# Fitting an antibody Fv to a helix-turn-helix surface

This site on a helix-turn-helix protein from Sharpea azabuensis posed a mixed chemical problem. Acidic and basic side chains lay among leucines, aromatic rings and exposed backbone, so a binder had to cover nonpolar surface while replacing the water around any polar groups it buried. All structures and binding outcomes here were computed, and none was tested experimentally.

Target sequence: MFYFRSNIVLLMNQNDLSLRGLSREAGISRTSIRNILKLEDFSNVTLGSAIKLSEYFDISLDDLLYRDLGKD

Starting Fv: VH: QVQLQESGPGLVAPSQSLSITCTVSGFSLSIASVNWVRQPPGKGLEWLGMIKYDGSESYNSALKSRLSISKDNSKSQVFLKMNSLHTDDTARYYCARSPIQINRYWGQGTTLTVSS VL: DIVLTQSPASLSASVGETVTITCRASGNIGNRLAWYQQKQGKSPQLLVYYSDRLRDGVPSRFSGSGSGTQYSLKINSLQPEDFGSYYCQHTFSPPQTFGGGTKLEIK

This is the structural model for those sequences.
């Protein structure tokens, strides 16, 4: 099960981050964040953006992508 | 609304053990790392250790033999334990949240005095 | 362990001046460097992370720079509220050590 979108939404809420705020702080484009937040559009997310989010939130990339952080 | 609050004994005799609790709110410990930092009076900041979202721990190399960090996610609490206290351990002890490998949110700190 | 050498240890400057504080690492830390301000009796507050990124709400007169082993915090047009202590910290690998601090006093 793929949880990337829901995990990013959760992490944004828990850190009081807007889309613009996350873009600025993680060093990724707002377009990249919007692509992550789309329900069906994983294909437009770059590995570089995912790595930057993993480093920014200090969560392993495997957990960020495949673990339901909201339920654990 | 992220908050961290340290609570500890205030005064402890030498050779005894310290237990400080960091109570957190506004976020889950299952998604965030917490750092412990101390500051002796009039001196600089010293990193003590951290516990990550997944429960893994890291410690200051010089203090590792005396330190233990643990947490209880369901109680939103992180614990710092330090054994064999001496007067040089007198300091203000902080817990800090680190969602980006840096300490963005800090507690107010709790003062520990080690004195006979 | 990576050691951070922060200089100067203390600094006096007038309102309106520009000051620079430096932090040198004993090994490459890949821009994983943060700067903190601490006012008397208060918790440290994050100013800069990842070498040159300002935390939201920090005045633009603050700027960070550097890479590899050499890093700097610059404060343009000093204001009275800028006095206090400043610390660098690396987060490259545990232990995530701090620099020795810089006390900034307003003349």
């Amino acid at each position: 099960m793929f949880y990337f979108r829901s995990n990013i939404v959760l992490l944004m809420n828990q850190n009081d981050l807007s889309l613009r705020g996350l873009s600025r702080e993680a060093g990724i484009s707002r377009t990249s964040i919007r692509n992550i937040l789309k329900l069906e559009d994983f294909s437009n997310v770059t590995l570089g953006s995912a790595i930057k989010l993993s480093e920014y939130f200090d969560i392993s990339l495997d957990d960020l992508l495949y673990r339901d952080l909201g339920k654990d | 609304q992220v908050q961290l609050q340290e609570s500890g004994p205030g005064l402890v005799a030498p050779s005894q053990s310290l237990s400080i609790t960091c109570t957190v709110s506004g976020f889950s410990l299952s998604i965030a790392s917490v750092n412990w930092v101390r500051q002796p009076p009039g001196k600089g900041l010293e990193w003590l250790g951290m516990i990550k979202y997944d429960g893994s721990e890291s410690y200051n190399s010089a203090l590792k033999s005396r330190l233990s960090i643990s947490k209880d996610n369901s109680k939103s609490q992180v614990f710092l334990k330090m054994n064999s206290l001496h007067t040089d351990d007198t300091a203000r002890y902080y817990c800090a949240r680190s969602p980006i490998q840096i300490n963005r949110y800090w507690g107010q700190g709790t003062t520990l005095t080690v004195s006979s | 362990d990576i050691v951070l050498t922060q200089s100067p240890a203390s600094l006096s400057a007038s309102v309106g001046e520009t000051v620079t504080i430096t932090c040198r690492a004993s090994g490459n830390i890949g821009n994983r460097l943060a700067w903190y301000q601490q006012k008397q009796g208060k918790s440290p507050q994050l100013l800069v992370y990842y070498s040159d990124r300002l935390r939201d709400g920090v005045p633009s007169r603050f700027s960070g720079s550097g890479s590899g082993t050499q890093y700097s915090l610059k404060i343009n047009s000093l204001q009275p509220e800028d006095f206090g202590s400043y610390y660098c910290q690396h987060t490259f690998s545990p232990p995530q050590t701090f620099g020795g601090g810089t006390k900034l006093e307003i003349k």

Numbering is sequential along each chain and follows no antibody scheme. Binder residues carry VH or VL, and unprefixed residues belong to the target.

At the start, VH I31 rested against L11 and Q14, VH Y53 met the loop around S60, and CDR-H3 reached Y56 and D58. Salt bridges joined VH K52 to D58, VH R104 to E25, VL R32 to E55 and VL D56 to R24.

## 1. VH Y53W/R97S and VL Y49T

Predicted binding after VH Y53W/R97S with VL Y49T was much weaker. VH Y53 had hydrogen-bonded to S60 and D63, VH R97 to N15, and VL Y49 to the E25 backbone. The candidate could not be placed reliably, so loss of those bonds was only a plausible explanation. The starting design remained the running best.

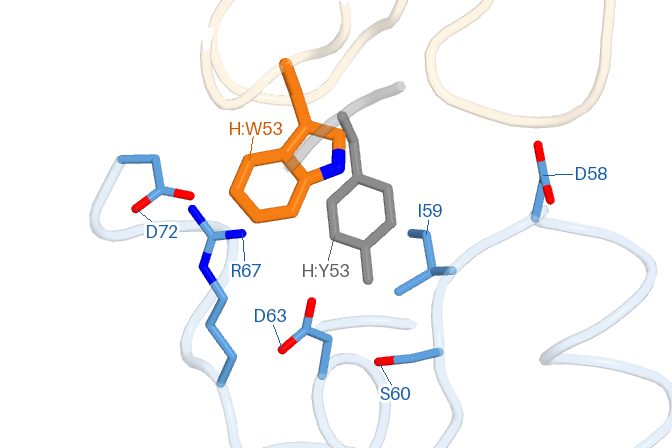
VH Y53W is shown with the old side chain in gray, the new one in orange, and target residues including I59, S60 and D63 in blue. These views use one predicted model apiece and draw its polar contacts as dashes; a bond that most other predictions lack is treated as absent in the text.

## 2. VH F27W/I100Y and VL Y49F

The variant combining VH F27W/I100Y with VL Y49F showed essentially unchanged predicted binding and was set aside. VH W27 grazed Q14 as phenylalanine had, while VH Y100 only brushed E55 and Y56, where isoleucine had packed against Y56. VL F49 still lay against E25 but lacked the hydroxyl to bond to its backbone, suggesting that this bond was dispensable.

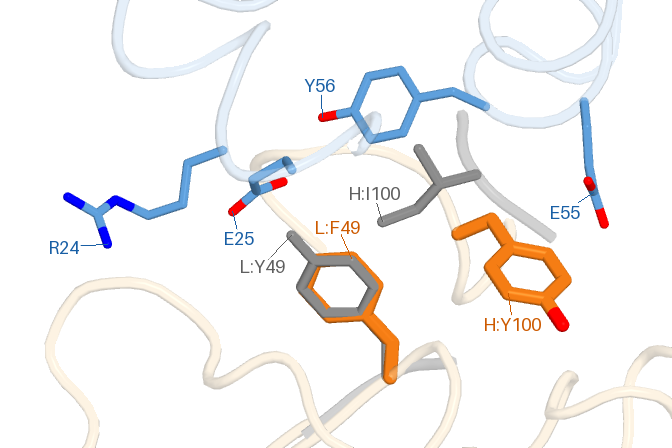
VH I100Y and VL Y49F are shown with R24, E25, E55 and Y56.

## 3. VH S33Q/D54N/I100A

In the model, VH S33Q/D54N/I100A looked like a better binder than the running best. VH A100 nestled against Y56 and F57 and formed a backbone-to-backbone hydrogen bond with Y56, which VH P99 now also touched. The smaller side chain may have let the loop approach more closely. VH Q33 exchanged serine's bond to D58 for packing there and a bond to the F57 backbone. VH position 54 made no lasting contact either way. All three mutations were carried forward.

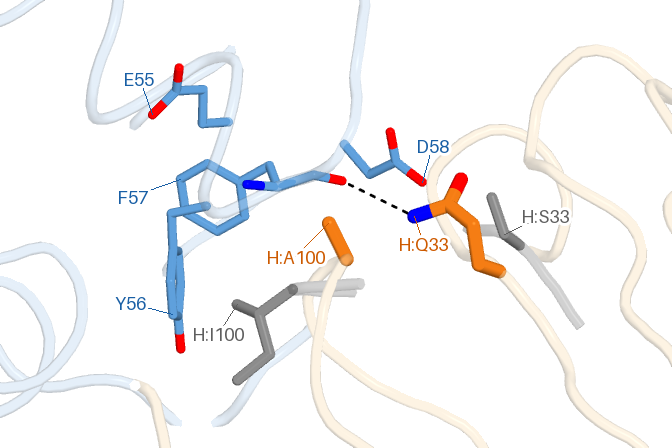
VH I100A and VH S33Q are shown with E55, Y56, F57 and D58.

## 4. VH Y53M/R97K and VL L54I/D56E

In terms of predicted binding, VH Y53M/R97K with VL L54I/D56E was a large step backward and was dropped. VH M53 lost tyrosine's bonds to S60 and D63 and merely skimmed that region. VH K97 kept the N15 bond but not one to the Q14 backbone. VL I54 packed against R24, but VL E56 abandoned the R24 salt bridge for S18 and G21. The lost polar pairings probably outweighed the new contacts.

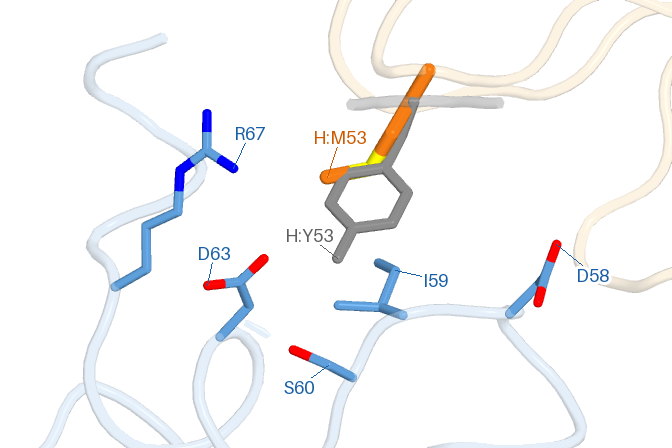
VH Y53M is shown with I59, S60, D63 and R67.

## 5. VH Q33R/R104V and VL Y49R

After VH Q33R/R104V with VL Y49R, the Fv was predicted to hold the target about as tightly as the running best, which stayed in place. VH R33 formed a salt bridge to D58 as VH K52 lost its own. VH V104 gave up the E25 bridge, while VL R49 kept the bond to the E25 backbone. Positive charge may simply have been relocated around the same acids.

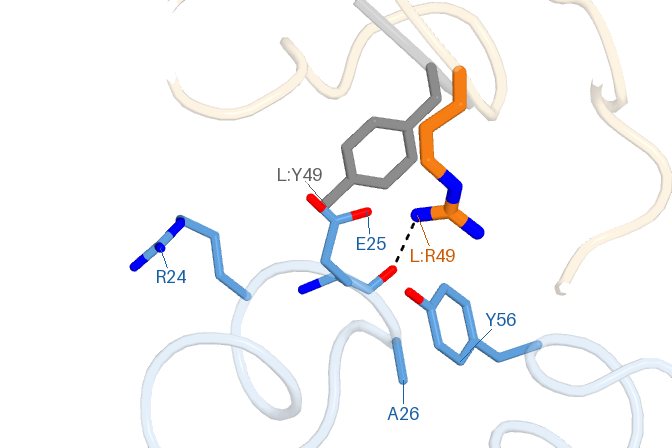
VL Y49R is shown with R24, E25, A26 and Y56.

## 6. VH I31L/P99M

Here VH I31L/P99M was examined, and it enhanced predicted binding. VH L31 kept isoleucine's contacts with L11, Q14 and L69 and also reached L10. VH M99 extended proline's packing on Y56 to N15 and F57. Fuller coverage of this partly nonpolar surface may have offset the loss of the VH K52 bridge to D58 and the VH Q33 bond to F57. The VH A100 backbone also gained a bond to D58. Both mutations were kept.

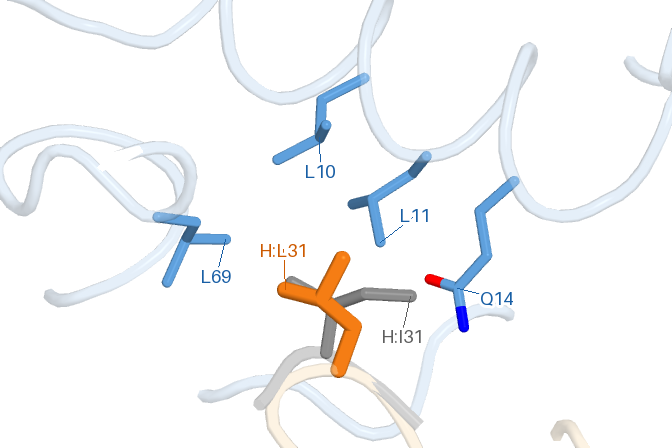
VH I31L is shown with L10, L11, Q14 and L69.

## 7. VH R104I and VL R32T

Computed binding after VH R104I with VL R32T was much weaker, and the pair was discarded. The arginines had formed salt bridges with E25 and E55, respectively, and neither replacement held a contact. Unlike candidate 5, this one supplied no new positive charge, which may explain the different result.

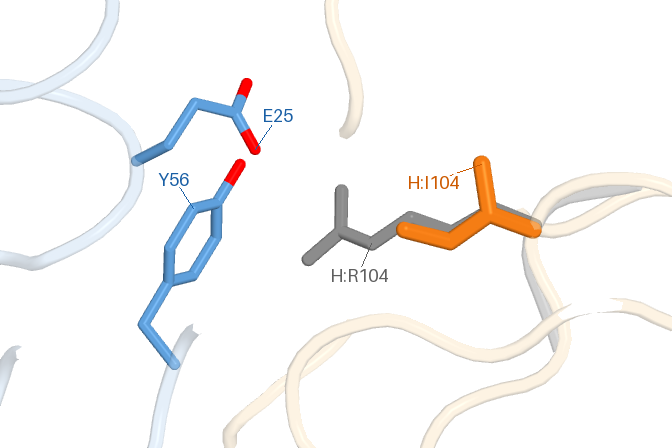
VH R104I is shown with E25 and Y56.

## 8. VH L31Q/Y53D

The VH L31Q/Y53D variant showed sharply reduced predicted binding and was rejected. No trustworthy complex emerged. Judging from the earlier structure, glutamine would bring a polar amide to L10, L11 and L69, while aspartate would replace a well-bonded ring with negative charge beside D58 and D63.

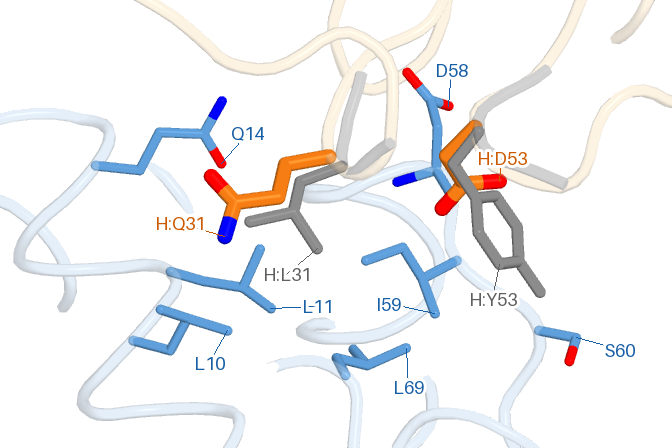
VH L31Q/Y53D is laid onto the earlier design's pose, with L10, L11, Q14, D58, S60 and L69.

## 9. VH G26V/S30A and VL R32I/D56M

The variant with VH G26V/S30A and VL R32I/D56M looked like a worse binder in the model and was not kept. VH V26 stayed marginal to Q14, and VH A30 settled against D72, which serine had only brushed. The VL mutations removed the salt bridges to E55 and R24, probably costing more than that packing returned.

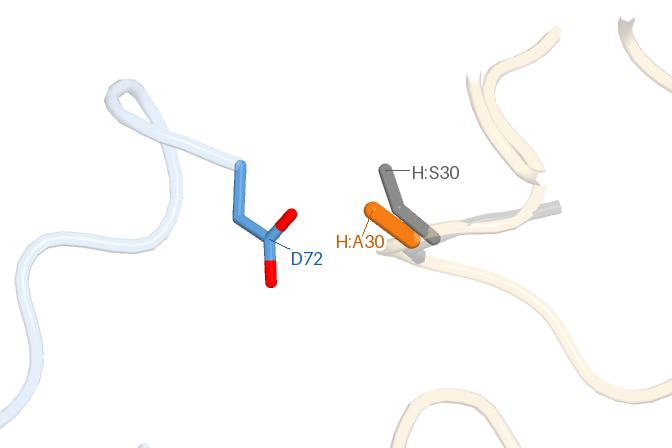
VH S30A is shown with D72.

## 10. VH G26S/M99E/A100L and VL Y50L

For predicted binding, VH G26S/M99E/A100L with VL Y50L was a major setback, leaving the running best unchanged. VH E99 lost methionine's packing on Y56 and F57 and scarcely reached N15. VH L100 still touched Y56 but lacked alanine's backbone bonds to Y56 and D58, consistent with bulk keeping the loop at a distance. VH S26 and VL L50 lost only glancing contacts.

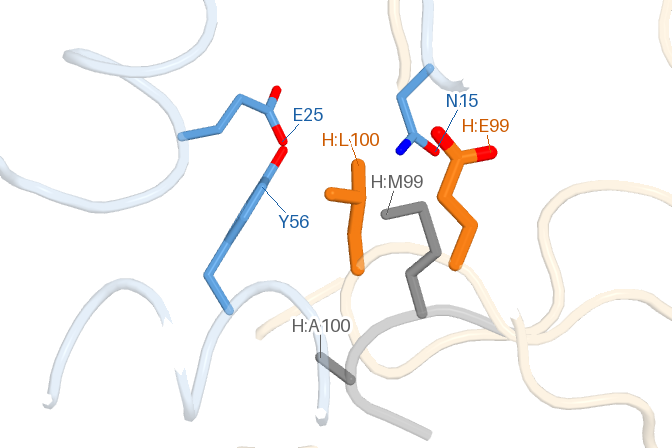
VH M99E/A100L is shown with N15, E25 and Y56, with the old binder laid onto the new pose.

## 11. VH N54S/R104A and VL R53G

After VH N54S/R104A with VL R53G, the Fv was expected to hold the target far more loosely, and the mutations were dropped. VH A104 lost the E25 salt bridge, VL G53 lost the bond to the R24 backbone, and VH S54 lost faint contact with D63 and R67. VL Y49 also stopped bonding to E25. Removing both arginines probably left that helix end poorly held.

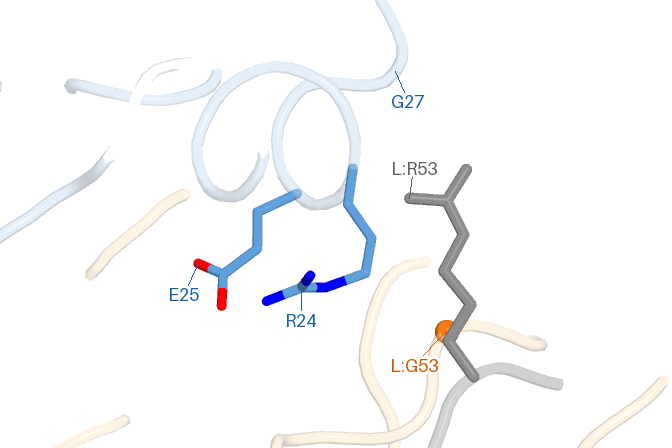
VL R53G is shown with R24, E25 and G27.

## 12. VH Y53L/R97K and VL R53K

This candidate tested VH Y53L/R97K with VL R53K, which greatly diminished predicted binding and was not adopted. Its placement was too uncertain to read contacts. Leucine could not reproduce tyrosine's bonds to S60 and D63. The lysines preserved charge, but perhaps not the arginines' reach to N15 and the R24 backbone.

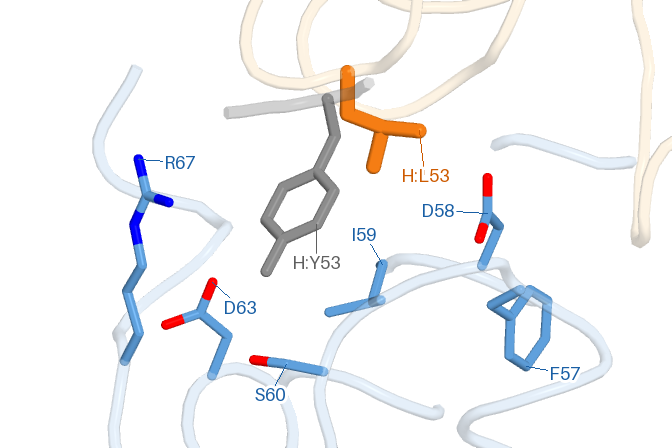
VH Y53L is shown with D58, I59, S60 and D63.

## 13. VH S28T/Y53W/N54Q/S98I

Modelled binding after VH S28T/Y53W/N54Q/S98I was much weaker, and the running best stood. No dependable binding geometry was found. Previously, VH S28 had bonded to Q14 through its backbone, while VH N54 and VH S98 had hardly touched the target. Suspicion fell on VH Y53W, shared with candidate 1, because tryptophan is larger than tyrosine and lacks its hydroxyl.

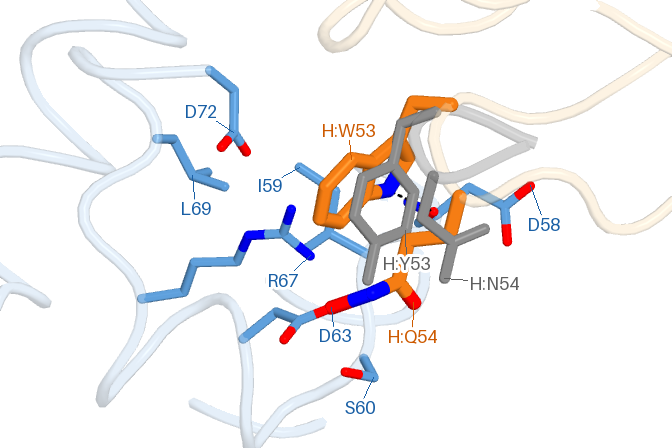
VH Y53W/N54Q is shown with I59, S60, D63 and R67.

## 14. VH S56D/Q101S and VL R55L/F92Y

The variant carrying VH S56D/Q101S and VL R55L/F92Y showed improved predicted binding and became the running best. VH S101 kept glutamine's side-chain bond to D58 and added one from its backbone. VH S98 also bonded to D58, and VL Y49 and VL R53 regained the E25 backbone, although VH L31 and VH M99 lost some packing. Better hydrogen bonding around D58 was a plausible cause. The other mutated positions made no steady contacts before or after, but indirect effects remained possible.

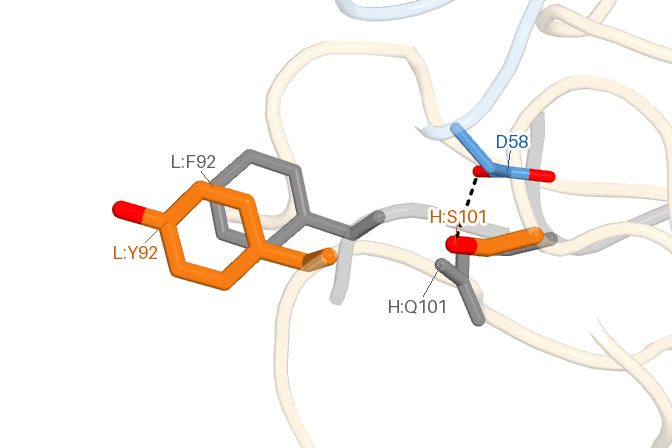
VH Q101S and VL F92Y are shown with D58.

## 15. VH S28L/N103L and VL T91V

In the model, VH S28L/N103L with VL T91V looked like neither a better nor a worse binder, and it was not retained. VH L28 traded a backbone bond to Q14 for packing, while the other mutated positions stayed off the target. VH L31 recovered L11 and VH M99 recovered N15, but VH F27 lost its Q14 packing and VL Y49 its E25 backbone bond. These changes may have cancelled.

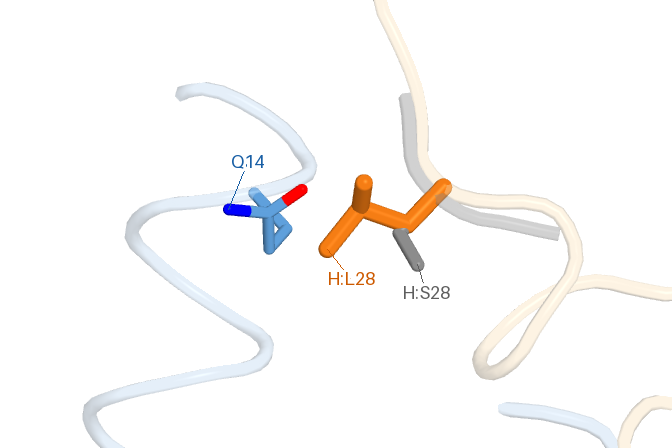
VH S28L is shown with Q14.

## The resulting design

Candidate 14 was the overall best, with a confidently modelled interface and far better predicted binding than the start. It carried VH I31L/S33Q/D54N/S56D/P99M/I100A/Q101S and VL R55L/F92Y.

Final Fv: VH: QVQLQESGPGLVAPSQSLSITCTVSGFSLSLAQVNWVRQPPGKGLEWLGMIKYNGDESYNSALKSRLSISKDNSKSQVFLKMNSLHTDDTARYYCARSMASINRYWGQGTTLTVSS VL: DIVLTQSPASLSASVGETVTITCRASGNIGNRLAWYQQKQGKSPQLLVYYSDRLLDGVPSRFSGSGSGTQYSLKINSLQPEDFGSYYCQHTYSPPQTFGGGTKLEIK

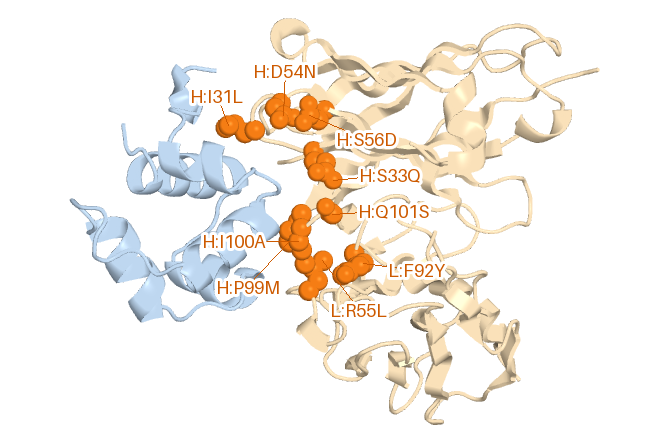
The whole final complex is shown with the target in pale blue, the binder in pale orange, and side chains that differ from the start as orange spheres.

## What this target wants from a binder

Every candidate combined mutations, so preferences at individual positions remained inferences.

The predictions favored tyrosine at VH 53, packing against D58, I59 and D63 and hydrogen-bonding to S60 and D63. Every candidate that replaced it, whether with tryptophan, methionine, aspartate or leucine, fared far worse. They also favored leucine at VH 31 against L10 and L69, methionine at VH 99 against Y56, and glutamine at VH 33 against D58. Small residues suited VH 100 and VH 101, where alanine and serine presented backbone groups to Y56 and D58. VH R97 bonded to N15, but was never changed apart from VH Y53.

Around that core, the predictions favored complementary charges: VH R104 near E25, VL R32 at E55 and VL D56 at R24, with VL R53 bonding to the backbone around E25. The changes to avoid were replacing VH Y53, putting polar or acidic side chains at VH 31 or VH 99, restoring bulk at VH 100, and removing interface arginines without supplying positive charge nearby.